# Design review: a minibinder for a Mycobacterium avium complex transcriptional regulator

Target, a transcriptional regulator from Mycobacterium avium complex, or possibly one domain of it: MEFWPTAAIRSALQGGDIATWKRIAGALKRDPYGRTARQVEEVLEGTRPYGIAKALWEVLERARTHLEANERAEVARHVRLLIDRSGLAPQEFASRIGVTAEELDGYLDGSTSPTAALMIRIRRLSDRFVKVKSARSAEAN

Starting binder: SSESEDVFDLFDMYDKAKNTGDKKLMDDFIAAGKRVIRKYPGHFADPNDVLTRTIRRQIREIERLRAQ

Predicted complex (target, then binder):
């Protein structure tokens, strides 16, 4: 965990200290929405970075893009699990939660994610159809 | 690759070449350093830029070690 005053970040972006540059880059990769990331944004606010400042800005942007894509992919896996557990075809599932098939496809491929409220609706629909399947199995016995 | 990837890869290559003394790693670093300077000519045109000075100093240092 790296703790720098903002002035130290500014100094590092203007001076030549490779070890500090590597430590900043590492902190940005580990925590792209953390304190060091906010300090880099503050130092570079309203400027067009070049040299090492541009390189560190690129590290931050790439780390954020990667993190957000991973988060959407995890949501997508959860949505697919809930659809699979329901036993419904995806098109029918989309209709029952009030979205288009295209919108649901976006959730499943990770290009978008449902709102938190929509995730609750998705979970409740999945739970409801799991119960229906269980009741039908019990009746057949 | 992006400028950030090229720059930080160079720093890692420098460390490995210097720490091991391996002549192949020295040659690889020198070639890569010169390539990065050519790849971003508007950026490396200013001899007073701190990143430019750092990379050129590293190239000269490894060239000296390689010649021994």
């Amino acid at each position: 965990m790296e703790f720098w005053p903002t002035a130290a970040i500014r100094s590092a972006l203007q001076g030549g200290d490779i070890a500090t540059w590597k430590r900043i880059a590492g902190a940005l990769k580990r925590d792209p929405y953390g304190r060091t990331a906010r300090q880099v944004e503050e130092v570079l606010e309203g400027t067009r970075p070049y040299g090492i400042a541009k390189a560190l800005w690129e590290v931050l942007e790439r780390a954020r893009t990667h993190l957000e894509a991973n988060e959407r992919a995890e949501v997508a896996r959860h949505v697919r699990l809930l659809i699979d557990r329901s036993g419904l075809a995806p098109q029918e599932f989309a209709s029952r939660i009030g979205v288009t098939a295209e919108e649901l496809d976006g959730y499943l491929d990770g290009s978008t994610s449902p709102t938190a409220a929509l995730m609750i609706r998705i979970r409740r629909l999945s739970d409801r159809f799991v119960k229906v399947k269980s009741a039908r199995s019990a009746e057949a016995n | 690759s992006s400028e950030s990837e090229d720059v930080f890869d160079l720093f890692d290559m420098y460390d490995k070449a210097k720490n091991t003394g391996d002549k192949k790693l020295m040659d690889d670093f020198i070639a890569a350093g010169k390539r990065v300077i050519r790849k971003y000519p508007g950026h490396f045109a200013d001899p007073n830029d701190v990143l430019t000075r750092t990379i050129r100093r590293q190239i000269r240092e490894i060239e000296r070690l390689r010649a021994q």

All structures and binding outcomes here were predicted by computation, and none was measured.

## 1. E3K + D49W + V50Q

In the starting binder, Glu3 formed a salt bridge with target Lys54, Asp49 grazed target Tyr50 and Gly51, and Val50 rested against target Gly15 and Trp21. Predicted affinity fell sharply relative to the start, which remained the running best. The candidate could not be placed reliably on the target. Charge reversal beside target Lys54 or added bulk may have contributed, but the replacements could not be judged separately.

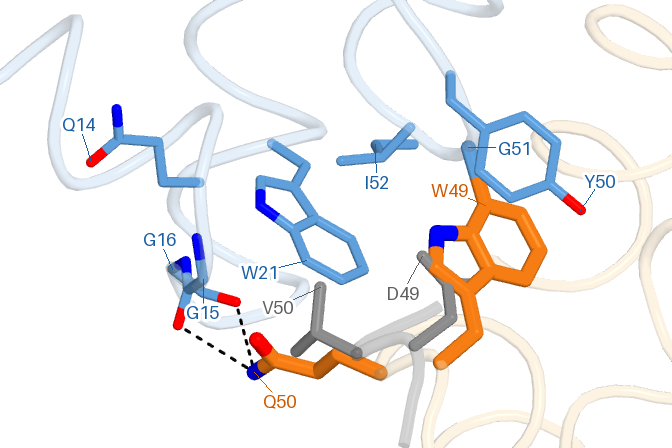
V50Q and D49W near target Gly15, Trp21, Tyr50 and Gly51, with old side chains gray, new ones orange and target residues blue. Here and below, any dashes link polar atoms that lie close in one sampled model; the text goes by what most predictions agree on, which may be fewer bonds.

## 2. F8Q + F11Q + L51Q

On the binder's first helix, Phe8 lay against target Trp21, Lys22, Ala25, Ile52, Leu56 and Val59, and Phe11 against Ile18, Trp21 and Lys22. Binder Leu51, on the fourth helix, touched target Gly51 and Ile52. Judged against the running best, the modelled hold was far looser, and no trustworthy pose emerged. Polar glutamines probably could not cover this largely hydrophobic surface.

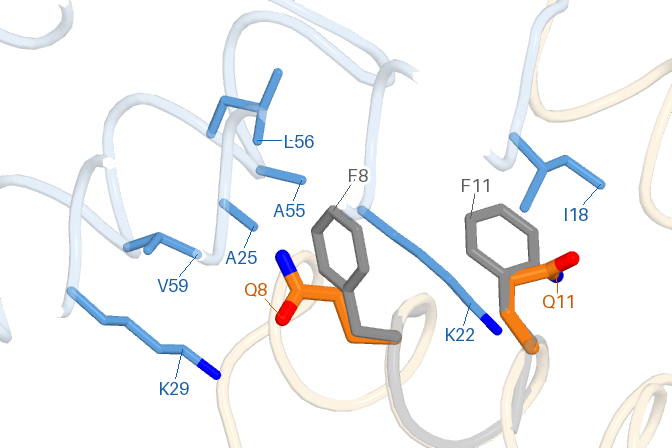
F8Q and F11Q laid onto the earlier design's pose, near target Ile18, Lys22, Ala25, Leu56 and Val59.

## 3. E5S + V50N

Binder Glu5 formed a salt bridge with target Arg62, while binder Val50 made only nonpolar contacts, with target Gly15 and Trp21. With these replacements the predicted hold tightened, and the candidate became the running best.

Binder Ser5 only brushed target Ala55 and Val59. Binder Asn50 kept valine's contacts and added hydrogen bonds to the backbone of target Gly15 and Gly16. An amide suits exposed loop backbone, so these bonds may have outweighed the lost salt bridges at binder positions 3 and 5.

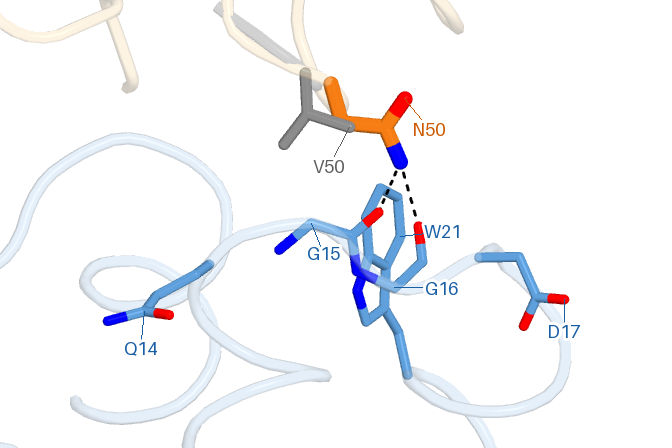
V50N beside target Gly15, Gly16 and Trp21.

## 4. S5E

This replacement restored glutamate where binder Ser5 had scarcely reached target Ala55 and Val59. In the prediction it looked like an improvement, and it was carried forward.

Binder Glu5 again paired with target Arg62, binder Glu3 regained target Lys54, and binder Ser4 recovered its backbone hydrogen bond to target Glu58. The running best now differed from the start only by V50N, which isolated that replacement as beneficial.

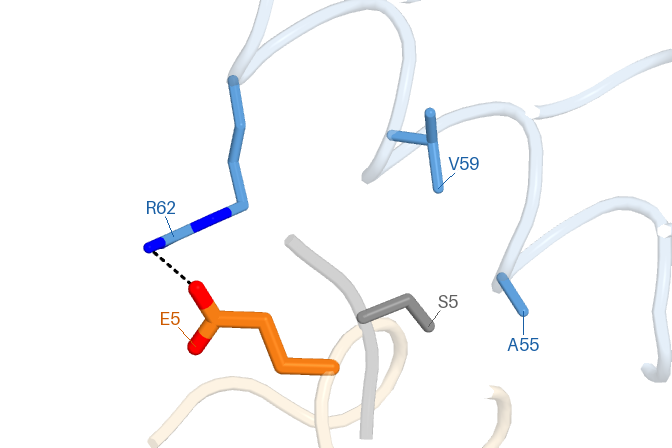
S5E near target Ala55, Val59 and Arg62.

## 5. S4D

Binder Ser4 sat against target Ala55 and Glu58, hydrogen bonding to the latter through both backbone and side chain. Computed affinity dropped steeply from the running best, which stood.

Binder Asp4 reached target Val59 and formed a salt bridge with Arg62, but lay close to the negative Glu58. Binder Glu5 lost its own bridge to target Arg62. In this setting, aspartate seemed to displace an existing charge pair while adding repulsion.

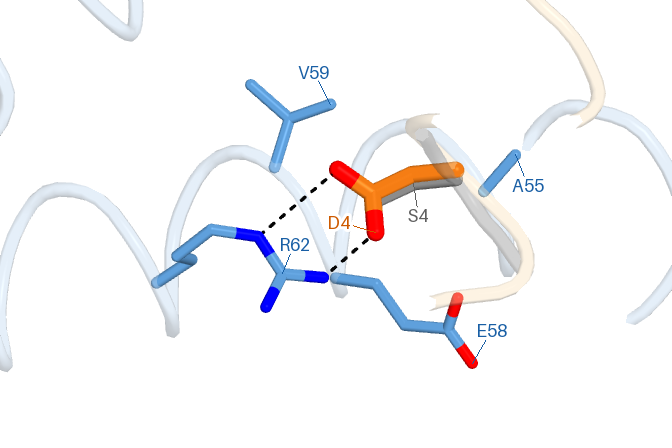
S4D among target Ala55, Glu58, Val59 and Arg62.

## 6. S4V + L51S

Binder Ser4 hydrogen bonded to target Glu58, and binder Leu51 covered target Gly51 and Ile52. Against the running best, the predicted grip was much weaker, and the model found no dependable pose. Valine cannot make a side-chain hydrogen bond, and serine offers little hydrophobic surface. Either loss could have been responsible.

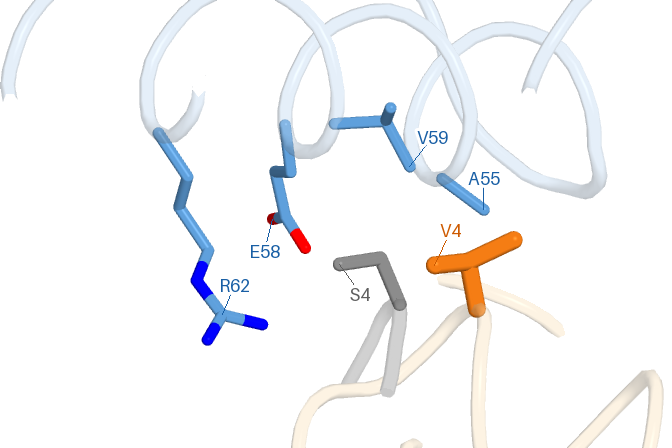
S4V near target Ala55, Glu58, Val59 and Arg62.

## 7. F11L

The ring of binder Phe11 contacted target Ile18 and Trp21. With leucine there, the modelled hold loosened, and the replacement was set aside.

Binder Leu11 kept target Ile18 and made a backbone hydrogen bond to Lys22, but both it and binder Asn50 lost touch with target Trp21. Thinner coverage of that tryptophan may have mattered in this particular background.

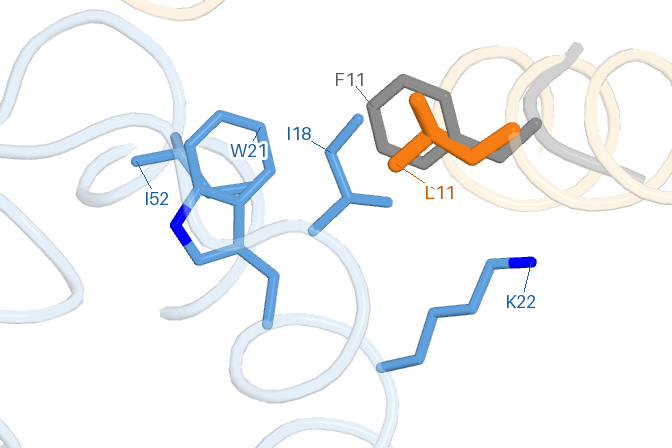
F11L beside target Ile18, Trp21 and Lys22.

## 8. E3Y + S4D + T52L

Binder Glu3 paired with target Lys54, binder Ser4 hydrogen bonded to target Glu58, and binder Thr52 had no lasting target contact. The computed result looked like a step forward, and this candidate became the running best.

Binder Tyr3 lay along target Lys54, Ala55 and Glu58 and hydrogen bonded to the backbone of Gly51, which also gained a backbone hydrogen bond with binder His43. Binder Asp4 bridged to target Arg62, still close to Glu58, but this time binder Glu5 kept its bridge. Binder Leu52 stayed off the interface.

Since S4D alone had fared badly, its neighbours evidently mattered. Tyrosine, offering both a broad ring and a hydroxyl, was a plausible contributor, but no candidate isolated it.

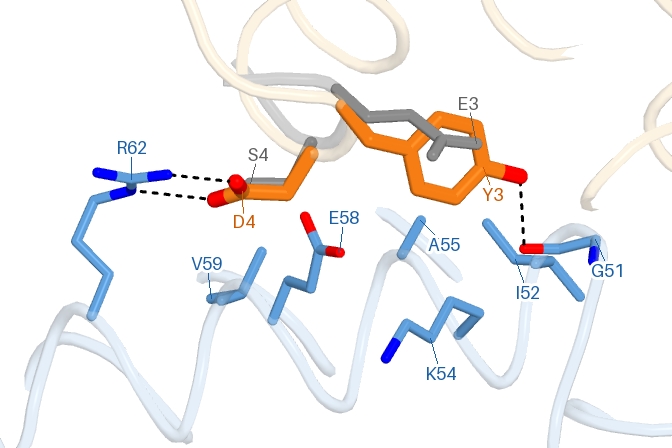
S4D and E3Y near target Gly51, Lys54, Ala55, Glu58 and Arg62.

## 9. F11Y + D15E

Binder Phe11 touched target Ile18, Trp21 and Lys22, and binder Asp15 formed a salt bridge with that lysine. Predicted affinity decreased greatly, leaving the running best in place.

Binder Tyr11 no longer touched target Trp21, and binder Glu15 found no stable partner. The added hydroxyl and longer acid may have fitted poorly here, though their effects were not separated.

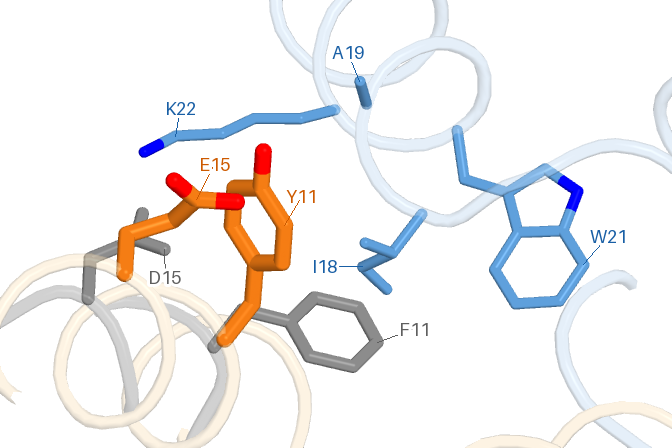
F11Y and D15E near target Ile18, Trp21 and Lys22.

## 10. S2A

Binder Ser2, just ahead of the first helix, hydrogen bonded to target Arg62. The modelled hold was neither firmer nor looser than that of the running best, which was kept. Binder Ala2 only skimmed the arginine, suggesting that this peripheral hydrogen bond was worth little.

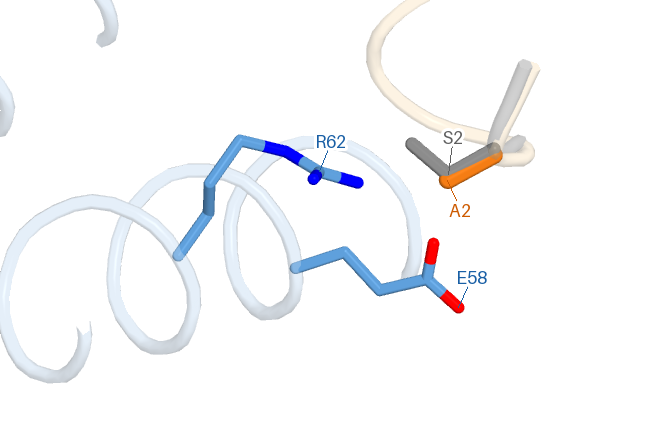
S2A near target Glu58 and Arg62.

## 11. V7M + F8W

Binder Val7 touched target Ala55, and binder Phe8 occupied the patch around target Trp21, Ile52, Leu56 and Val59. With both enlarged, the predicted hold loosened greatly, and neither replacement was kept.

Binder Met7 and Trp8 touched the same target residues as before, while binder Asp12 lost its salt bridge to target Lys22. Crowding was a possible cause, but the contacts did not fully explain so large a drop.

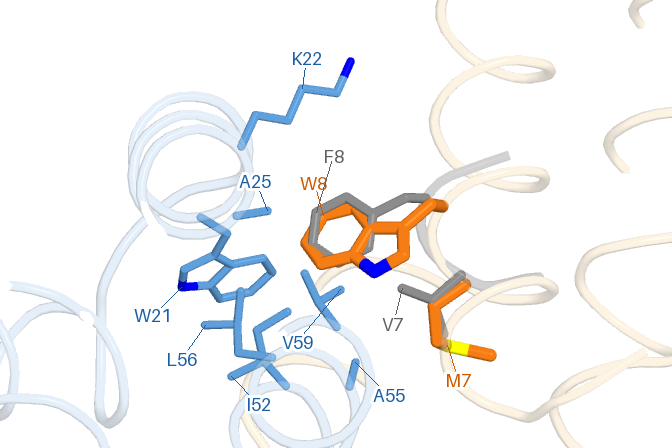
F8W and V7M against target Trp21, Ile52, Ala55, Leu56 and Val59.

## 12. E5W + D12Q + H43D

Binder Glu5 and Asp12 formed salt bridges with target Arg62 and Lys22, respectively. Binder His43 touched target Lys54 and shared a backbone hydrogen bond with Gly51. The candidate looked like a step backward in the prediction and was dropped.

Binder Trp5 merely leaned on target Arg62, and binder Gln12 kept a hydrogen bond to target Lys22. Binder Asp43 gained a salt bridge with target Lys54 but lost the Gly51 bond. The new charge pair apparently did not repay these losses.

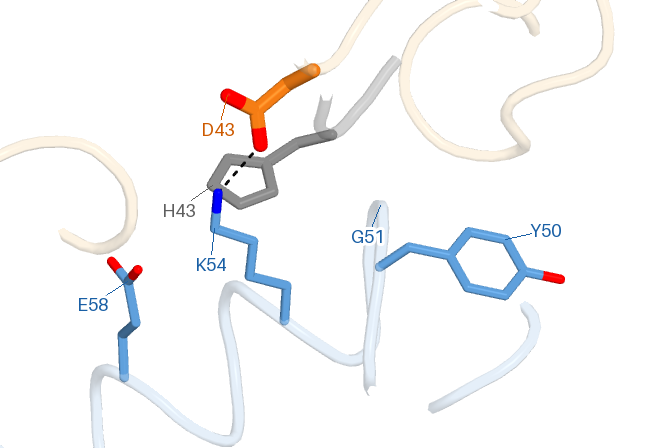
H43D near target Tyr50, Gly51 and Lys54.

## 13. E5R + F11D

Binder Glu5 paired with target Arg62, and binder Phe11 covered target Ile18, Trp21 and Lys22. Computed affinity fell far below that of the running best, which was retained.

Binder Arg5 put positive charge beside target Arg62. Binder Asp11 bridged to target Lys22 and still touched Ile18, but left Trp21. Repulsion and a charge on hydrophobic surface were both likely costs.

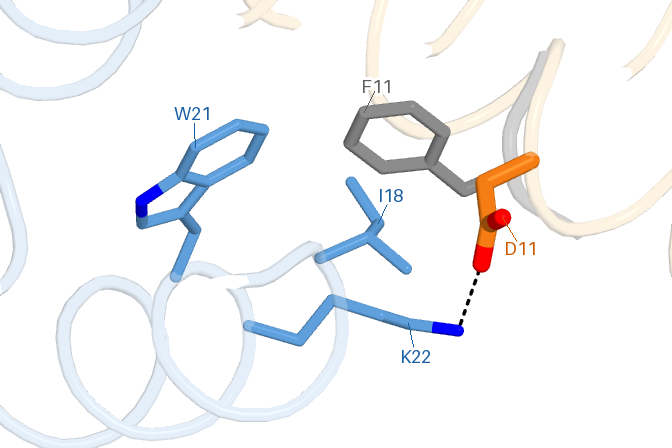
F11D beside target Ile18, Trp21 and Lys22.

## 14. F11L

Leucine was tried again, now in the background carrying E3Y + S4D + T52L, where binder Phe11 touched target Ile18, Trp21 and Lys22. The predicted hold was about as firm as that of the running best, which stayed.

Binder Leu11 touched only target Ile18, and binder Phe8 gained target Ala55. Unlike in candidate 7, the rest of the interface seemed able to absorb the loss of the ring.

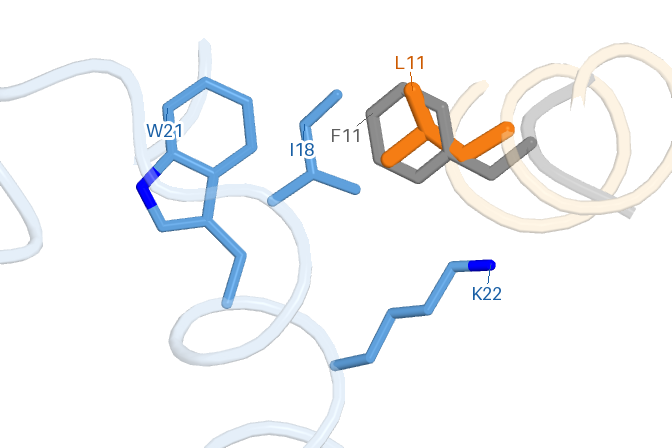
F11L near target Ile18, Trp21 and Lys22.

## 15. D4N + H43D + T54K

Binder Asp4 sat between target Glu58 and Arg62, binder His43 met target Gly51 and Lys54, and binder Thr54 touched target Ile18. The modelled hold was essentially unchanged, so the running best stood.

Binder Asn4 shed both the repulsion from target Glu58 and the bridge to Arg62. Binder Asp43 traded the bond to target Gly51 for a salt bridge with target Lys54. The binder's new Lys54 reached target Trp21 as well as Ile18. Gains and losses may have cancelled.

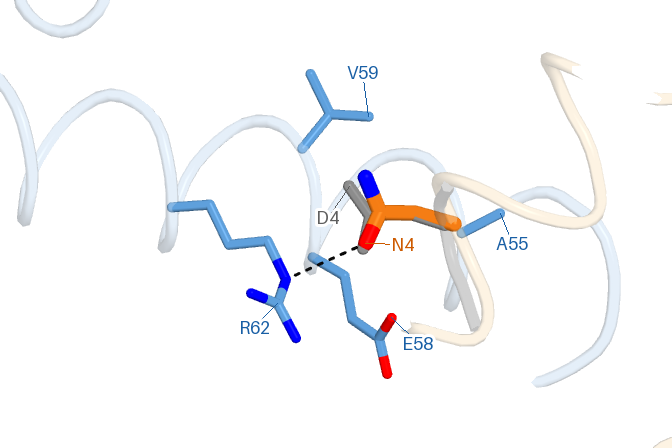
D4N among target Ala55, Glu58, Val59 and Arg62.

## 16. S1M + F11L

Binder Ser1 had no persistent target contact, while binder Phe11 met target Ile18, Trp21 and Lys22. By prediction this looked like a wash, and it was not adopted. Binder Met1 stayed clear of the target and Leu11 touched only target Ile18, consistent with this background tolerating leucine.

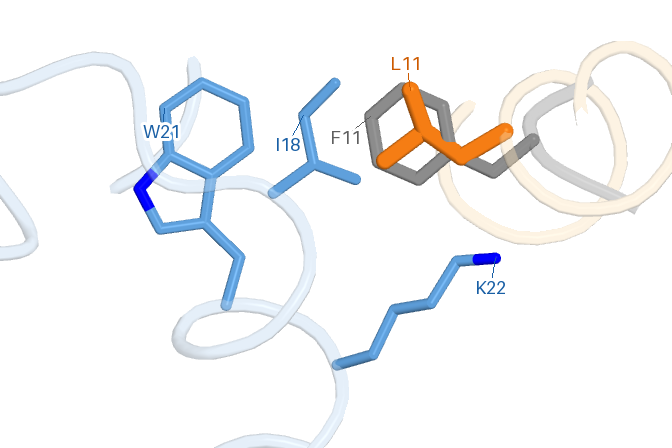
F11L alongside target Ile18, Trp21 and Lys22.

## 17. Y3I + H43G + D46V

Binder Tyr3 and His43 both hydrogen bonded to target Gly51 and touched Lys54, while binder Asp46 rested on target Tyr50. Predicted affinity decreased sharply relative to the running best.

Binder Ile3 lost target Gly51 and Ala55. Binder Gly43 kept the backbone bond but lost target Lys54, and binder Val46 still touched target Tyr50. Losing the tyrosine's anchoring or destabilizing a binder helix with glycine could each have contributed.

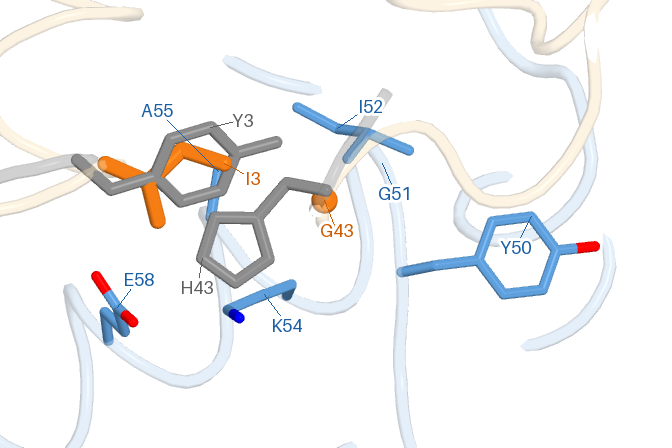
Y3I and H43G near target Gly51, Lys54, Ala55 and Glu58.

## The resulting design

Candidate 8 was the best overall, differing from the start by E3Y + S4D + V50N + T52L. It had a confidently modelled interface and was predicted to bind far better than the starting binder.

Final sequence: SSYDEDVFDLFDMYDKAKNTGDKKLMDDFIAAGKRVIRKYPGHFADPNDNLLRTIRRQIREIERLRAQ

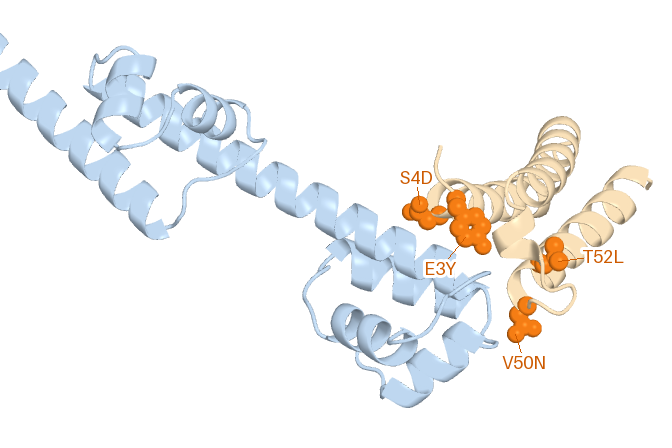
The whole final complex, with the target pale blue, the binder pale orange and side chains differing from the start as orange spheres.

## What the target wants from a binder

The predictions favored hydrophobic coverage of target Ile18, Trp21, Ile52, Leu56 and Val59, supplied by binder Phe8, Phe11 and Leu51. Leucine at binder position 11 was tolerated only in the later background. Every candidate with a polar replacement at these positions fared much worse, as did the one with Trp8, though all carried several replacements.

Around that core, the predictions favored binder Glu5 facing target Arg62, and binder Asp12 and Asp15 facing target Lys22. Asparagine at binder position 50 suited the target's Gly15 loop, although its hydrogen bonds varied between models. Binder Tyr3 and His43 anchored the target's Gly51 backbone, while the binder's first two positions appeared to matter little.

The predictions argued against positive charge facing target Arg62, added bulk at binder positions 7 and 8 together, and S4D on its own. That aspartate, close to target Glu58, was part of a predicted gain only alongside E3Y + T52L.